# Substitutions in a nanobody against ribosomal protein L7AE

The target is the LSU ribosomal protein L7AE from Eubacteriales.

Target sequence: MSLDRLRAARRRTVGTKQTLKAVLKGEARRVYVARDAEPHVVRDLVQACQARGVELEYVDTMRELGSACRIKVGAASAAILEE

Starting nanobody, numbered sequentially along the chain: QVQLQESGGGLVQPGGSLRLSCAASGFIDNIITMSWVRQAPGEGREWVSSIFVRSGITYYDDSVKGRFTIARDNVKNTLYLLMDSLKSDDTAVYYCTTTTVSRGTGNSRRVWGQGTQVTVSS

Predicted complex (target, then binder):
Amino acid sequence: MSLDRLRAARRRTVGTKQTLKAVLKGEARRVYVARDAEPHVVRDLVQACQARGVELEYVDTMRELGSACRIKVGAASAAILEE
Amino acid sequence: QVQLQESGGGLVQPGGSLRLSCAASGFIDNIITMSWVRQAPGEGREWVSSIFVRSGITYYDDSVKGRFTIARDNVKNTLYLLMDSLKSDDTAVYYCTTTTVSRGTGNSRRVWGQGTQVTVSS
Repeated sequence: MSLDRLRAARRRTVGTKQTLKAVLKGEARRVYVARDAEPHVVRDLVQACQARGVELEYVDTMRELGSACRIKVGAASAAILEE
Repeated sequence: QVQLQESGGGLVQPGGSLRLSCAASGFIDNIITMSWVRQAPGEGREWVSSIFVRSGITYYDDSVKGRFTIARDNVKNTLYLLMDSLKSDDTAVYYCTTTTVSRGTGNSRRVWGQGTQVTVSS
């Protein structure tokens, strides 16, 4: 499944502010964005990934992304920091 | 082509304050982010703070949060870093950097200034 790398990650971020900081710091290896997230919530993150050449994958829902991060709520975005 | 020039560095005592400036000139359309990055002697580059030009939203490394403030003057295209409560660990060369995206190709580019020295010592 496309989220298996995120589930197996040694370190990750959950949520858009932490994920965007990781991209800005150069620590993000791969970023995930939920397709049903509010566009304005993830706009800066998507733009930063494109501008810095960070791999970005869309996943269908915030619920699936939150589940992959092992949290009880949905997540708009997440990143792998370490595999 | 964007050109960046930093100023405002200097020698300051612990607990002191400085304001760094970064003037952006040249072809400045499509700037995505403006950032401060620092490098202490013998260390790698460390991201300090960024501002997203369109949204105005700012981000800080945990080591400077609450002490440093990033700000941008949209009219002058000048980036500032207001540094308060300076510590010896803040001693570094501070670089201004921008990320731009080409309209025609969508290619991104990072542009760096020359750096300005900040030294915090008693």

All structures and effects described here are model predictions, and none has been checked by experiment.

1. The first variant makes two substitutions in the nanobody's CDR2, S55K and Y59I, and is predicted to weaken binding greatly. In the starting design, S55 hydrogen-bonds to target D44, while Y59 rests against target L20 and L24. The variant has no reliable placement on the target. Losing both a small hydrogen-bonding residue and a broad ring could explain this, and the starting sequence remains the working design.

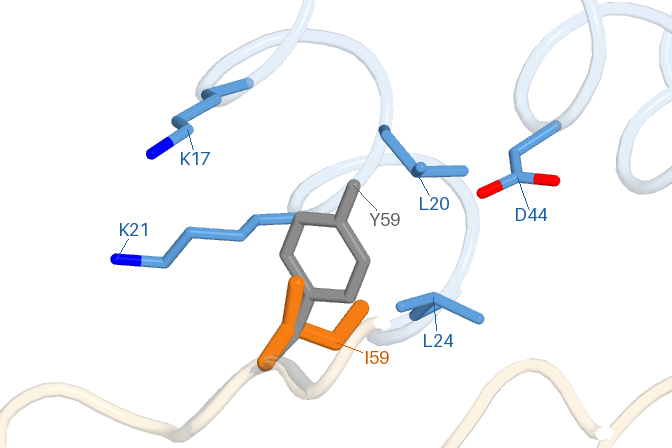
Y59I is overlaid on the earlier design's pose, with the old side chain in gray, the new one in orange and target K17, L20, K21, L24 and D44 in blue. Here and below, any dashes link polar atoms that lie close in one sampled model; the text follows the consensus of the predictions, so the two can differ.

2. With D29S in CDR1 and R110Q in CDR3, computed binding goes down. Binder position 29 has no stable contact in either form. R110 lies near the target's R52, positive beside positive, and glutamine removes that pairing while only grazing R52. Relieving a repulsion might be expected to help, so the contacts do not explain the loss. Neither substitution is kept.

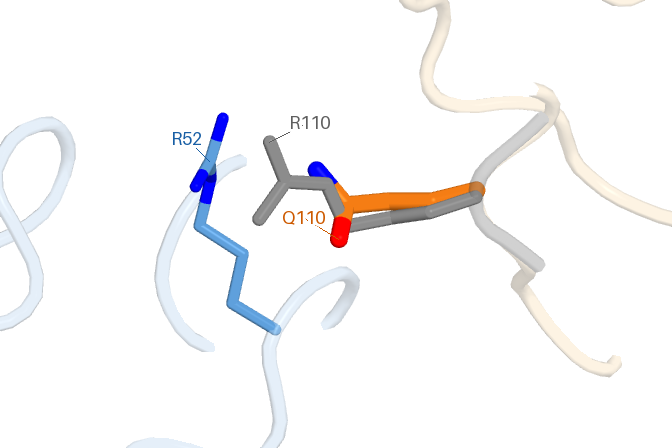
R110Q is shown beside target R52.

3. Combining S35W in CDR1 with Y59W in CDR2 is predicted to be strongly deleterious. S35 originally just brushes target R52, and Y59 covers target L20 and L24. With two tryptophans, the model finds no convincing bound arrangement. The added bulk may be hard to accommodate at either site, and the working design is unchanged.

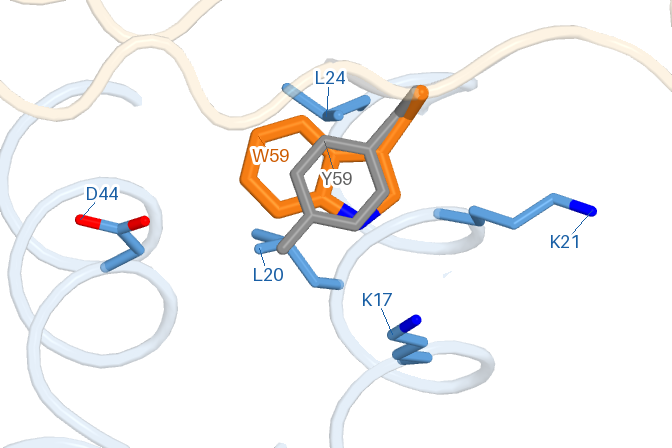
Y59W is superimposed on the earlier pose, near target K17, L20, K21, L24 and D44.

4. T33A in CDR1 and S55D in CDR2 give a variant that is far inferior by the score. T33 has only a glancing contact with target R52, whereas S55 hydrogen-bonds to target D44. Aspartate would put a negative charge beside that acidic residue, a plausible reason for the drop. The new complex is too uncertain to confirm this, and the pair is discarded.

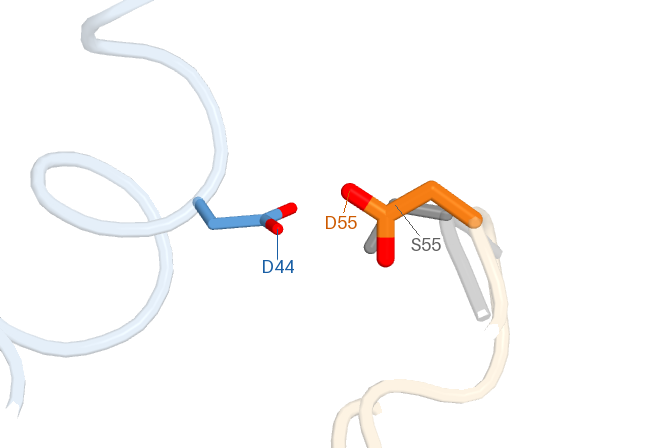
S55D is laid onto the earlier pose next to target D44.

5. Y59I returns alongside S108I in CDR3, and the pair is predicted to diminish binding. I59 still reaches target L20 and L24, and both it and the binder's framework W47 gain contact with target K21. I108 lies against target Q50 and A51 but cannot make serine's hydrogen bond to the A51 backbone. The extra packing apparently fails to make up for the lost ring, the lost hydroxyl or both, so the working design stands.

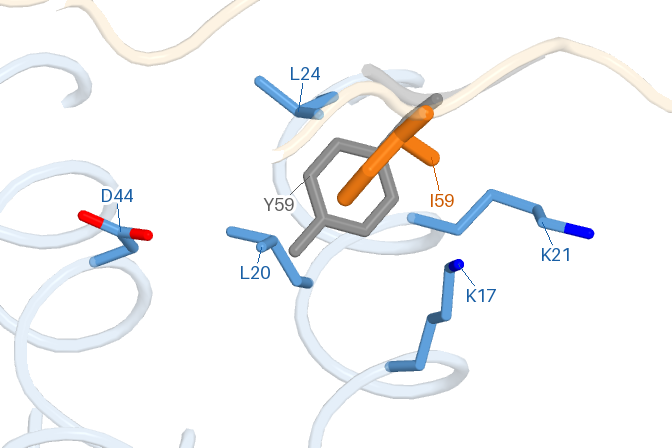
Y59I appears among target K17, L20, K21, L24 and D44.

6. Two CDR2 substitutions, F52M and S55Y, send computed binding sharply down. F52 normally nestles among target L20, L24, D44 and A48, with S55 bonding to that same D44. A flexible methionine may fill this largely nonpolar patch less well than a flat ring, and tyrosine may be too long to replace serine. No dependable pose emerges to separate these ideas, and both changes are dropped.

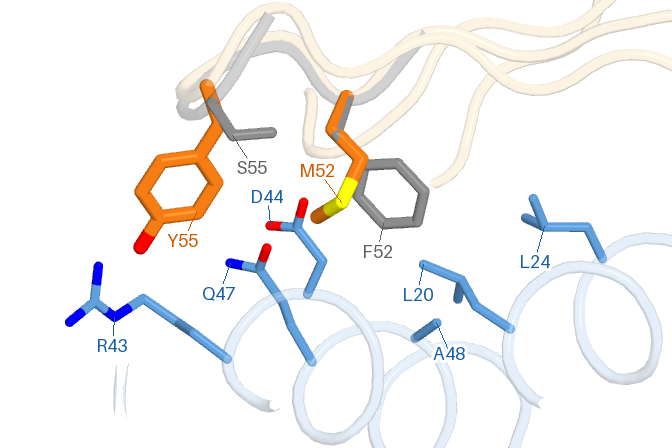
F52M and S55Y are overlaid on the earlier pose with target L20, L24, R43, D44, Q47 and A48.

7. I57L and Y59F, both in CDR2, are together predicted to be neutral. Either side chain at 57 only skims target D44. F59 keeps the contacts with target L20 and L24 and adds K17 and K21, while binder W47 also reaches K21. This suggests that the ring at 59 matters more than its hydroxyl in this setting. With no clear gain, the variant is not adopted.

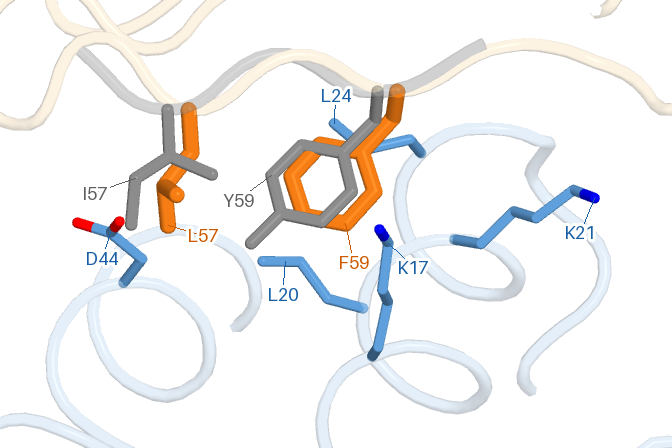
Y59F and I57L are shown with target K17, L20, K21, L24 and D44.

8. Pairing Y59I with T99S in CDR3 is predicted to weaken binding severely. The substitutions remove the ring that lies on target L20 and L24 and trim a methyl group from the residue touching target A51. The nanobody can no longer be positioned with confidence and is set aside. Y59I is a recurring suspect, although it has never been changed alone.

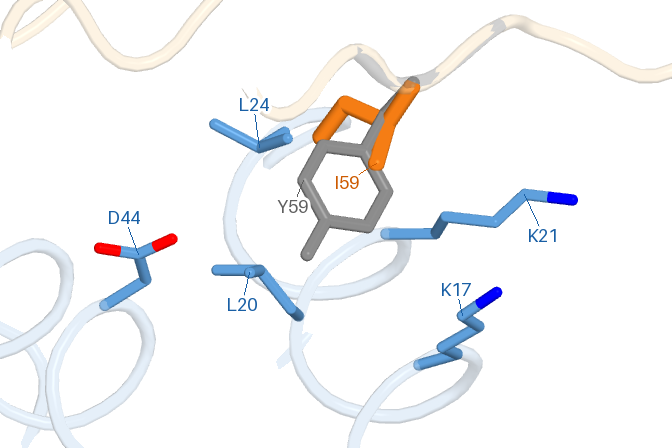
Y59I is placed on the earlier pose beside target K17, L20, K21, L24 and D44.

9. R54T in CDR2 and T100S in CDR3 are predicted to be beneficial. Neither position holds a consistent contact with the target before or after, so the contacts offer no explanation. Removing a positive charge or altering the loops' preferred shapes could act indirectly. Both substitutions enter the working design.

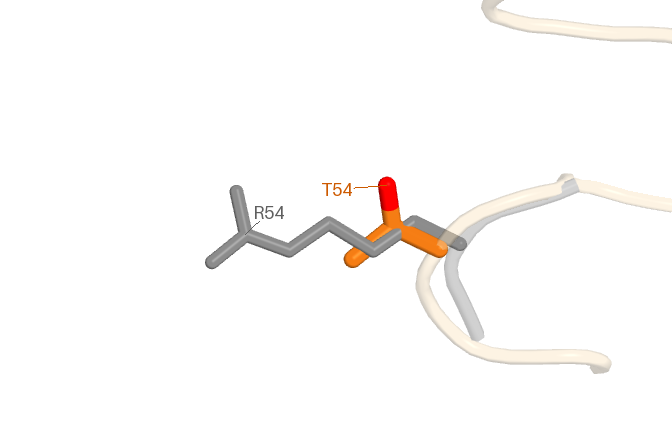
R54T is shown with no target residue near enough to draw.

10. The variant carrying F52K in CDR2 and T99W in CDR3 is far inferior by the score. The nanobody binds in a different pose in the model. Position 52 leaves target L20, L24, D44 and A48, and the lysine instead touches target G53 and hydrogen-bonds to its backbone. Position 99 trades target A51 for R29. The cost of burying a charge, or of fitting a large ring, may disfavor the original arrangement. Neither change is retained.

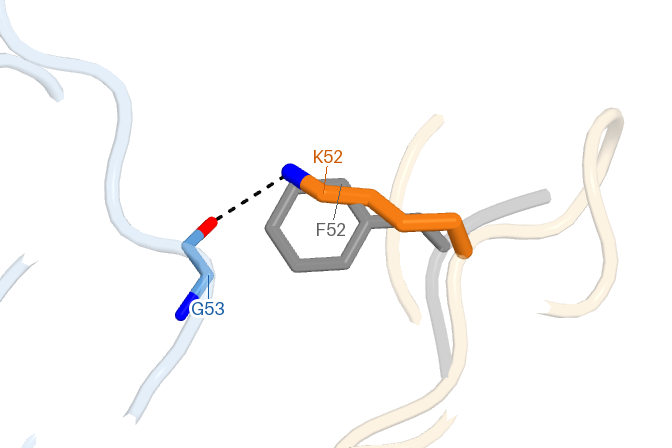
F52K is shown near target G53, with the old binder laid onto the new pose.

11. When Y59F is combined with R110D in CDR3, computed binding goes down. F59 again contacts target K17, L20, K21 and L24. Aspartate at 110 could in principle pair with target R52, yet it forms no lasting contact. Since Y59F was part of a neutral variant earlier, R110D is the likelier cause, though the backgrounds differ. The working design keeps Y59 and R110.

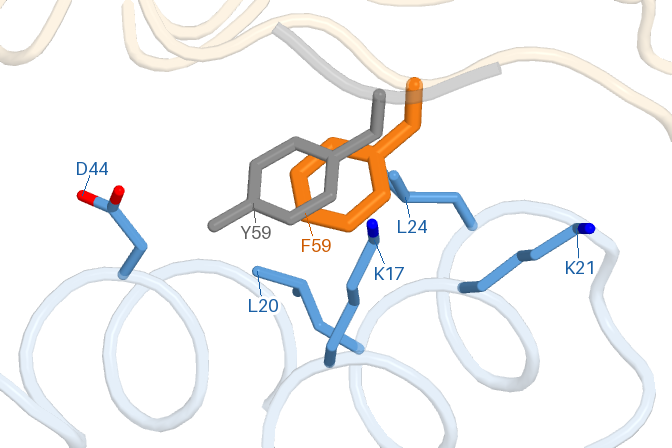
Y59F is drawn against target K17, L20, K21 and L24, along with D44.

12. T33V in CDR1 and T54E in CDR2 are predicted to strengthen binding. Position 33 makes no persistent contact either way, but the longer glutamate at 54 reaches target Q47 and forms a hydrogen bond that threonine did not. Binder Y59 also shifts its packing from target L24 to D44. The new polar contact is an appealing explanation, though an indirect contribution from valine is possible. Both substitutions are carried forward.

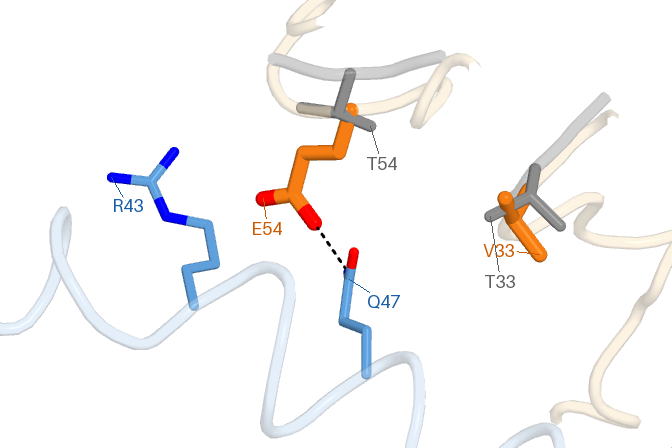
T54E and T33V are shown with target R43 and Q47.

13. Y59W in CDR2 together with S108Q in CDR3 is predicted to be highly deleterious. In the working design, Y59 now touches target L20 and D44 and hydrogen-bonds to the latter, while S108 sits against target A51 and bonds to its backbone. Both replacements are larger and may crowd these close contacts, but the variant yields no trustworthy pose to inspect. It is not kept.

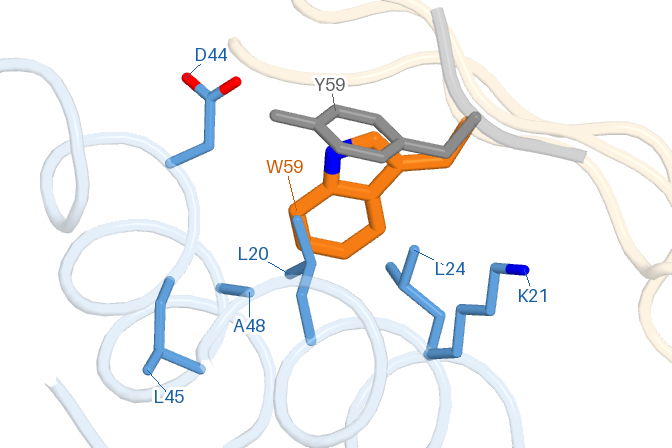
Y59W is overlaid on the earlier pose among target L20, K21, L24, D44, L45 and A48.

14. Two glutamines in CDR1, I32Q and S35Q, are predicted to diminish binding substantially. Q32 still lies against target Q47, and position 35 swaps a faint contact with target R52 for one with L24. Elsewhere, binder F52 gains target Q47 and binder Y59 moves from target D44 back to L24. Binder W47 and V101 lose their contacts with target K21 and A51, respectively. The pair seems to unsettle packing across the interface, and the working design stays as it is.

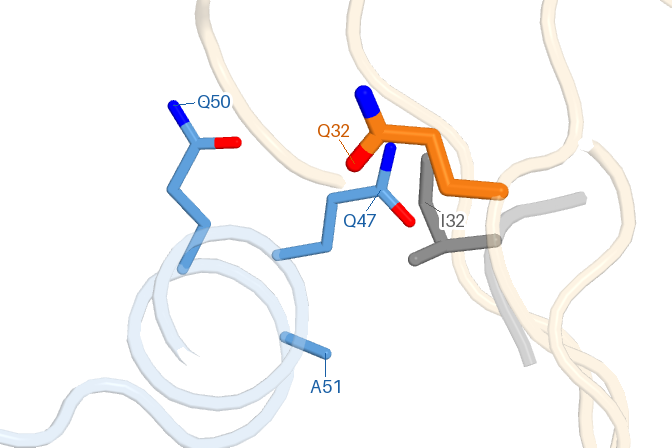
I32Q appears next to target Q47, Q50 and A51.

15. With T99S and S108T, both in CDR3, computed binding goes up. S99 gives up threonine's packing against target A51 and hydrogen-bonds to target R52 instead. T108 stays against A51 without the backbone hydrogen bond, and binder I32 now reaches A51 too. The gain may come from engaging R52 while keeping A51 covered. T99S also appeared in the much poorer variant 8, so an outcome for a pair says little about each member. Both substitutions join the working design.

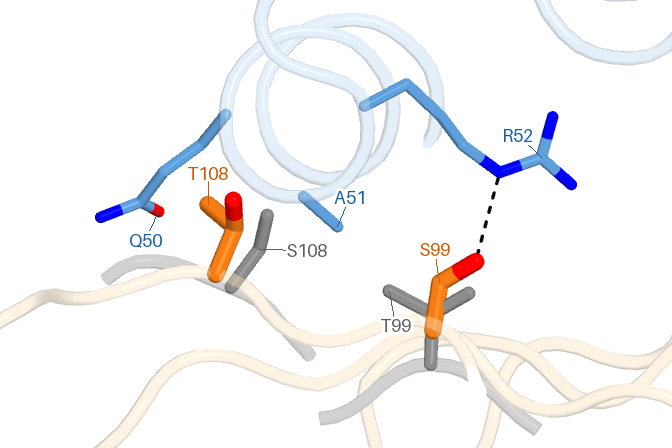
S108T and T99S are shown with target Q50, A51 and R52.

16. I57L in CDR2 and R110W in CDR3 leave computed binding about the same. Position 57 again has only marginal contact with target D44. Tryptophan at 110 replaces the pairing of like charges with packing against target R52, with no evident net benefit. The variant is not taken forward.

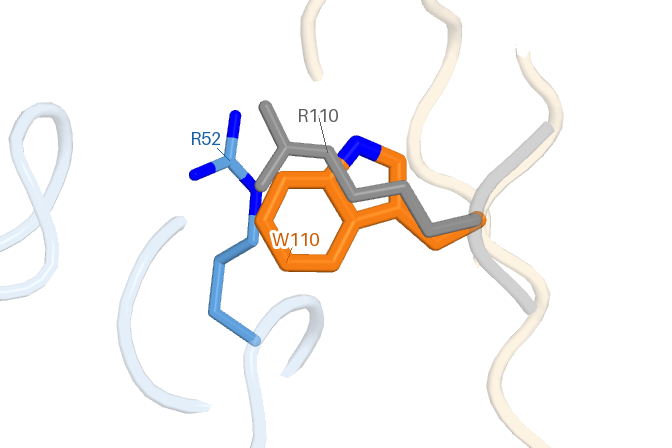
R110W is drawn alongside target R52.

The best design overall is variant 15, which differs from the start by T33V, R54E (by way of threonine), T99S, T100S and S108T. It is far superior to the starting nanobody by the score, and its interface is predicted with confidence.

Final sequence: QVQLQESGGGLVQPGGSLRLSCAASGFIDNIIVMSWVRQAPGEGREWVSSIFVESGITYYDDSVKGRFTIARDNVKNTLYLLMDSLKSDDTAVYYCTTSSVSRGTGNTRRVWGQGTQVTVSS

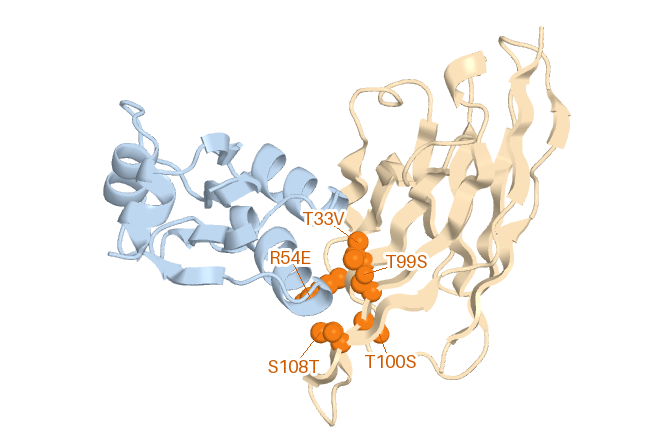
The whole final complex is shown with the target in pale blue, the binder in pale orange and the side chains that differ from the start as orange spheres.

On this helical surface, the predictions favor a binder with aromatic side chains over the nonpolar patch formed by target L20, L24 and A48. Binder F52 touches all three, flanked by W47 and S50 on L24 and by Y59 on L20. Position 59 appears to suit tyrosine or phenylalanine, since every variant with isoleucine or tryptophan there fares worse. Nearby, binder I32, V101 and T108 cover target A51 with modestly sized side chains.

Around this packing, the predictions favor well-matched polar partners. The binder's framework D61 and D62 form salt bridges with target K25 and K21, and the backbone of binder Y60 also bonds to K21. In the final design, binder E54 pairs with target R43 and hydrogen-bonds to Q47. Small hydroxyl residues suit binder positions 55 and 99, which bond to target D44 and R52, as well as position 108.

The predictions argue against replacing the binder's F52 ring, putting charge or bulk at 55, or introducing large side chains at 35, 99 and 108. They also give no support for removing R110 simply because it lies near target R52, as no variant with glutamine, aspartate or tryptophan there improves computed binding. Because all substitutions come in pairs, these preferences for individual positions remain inferences.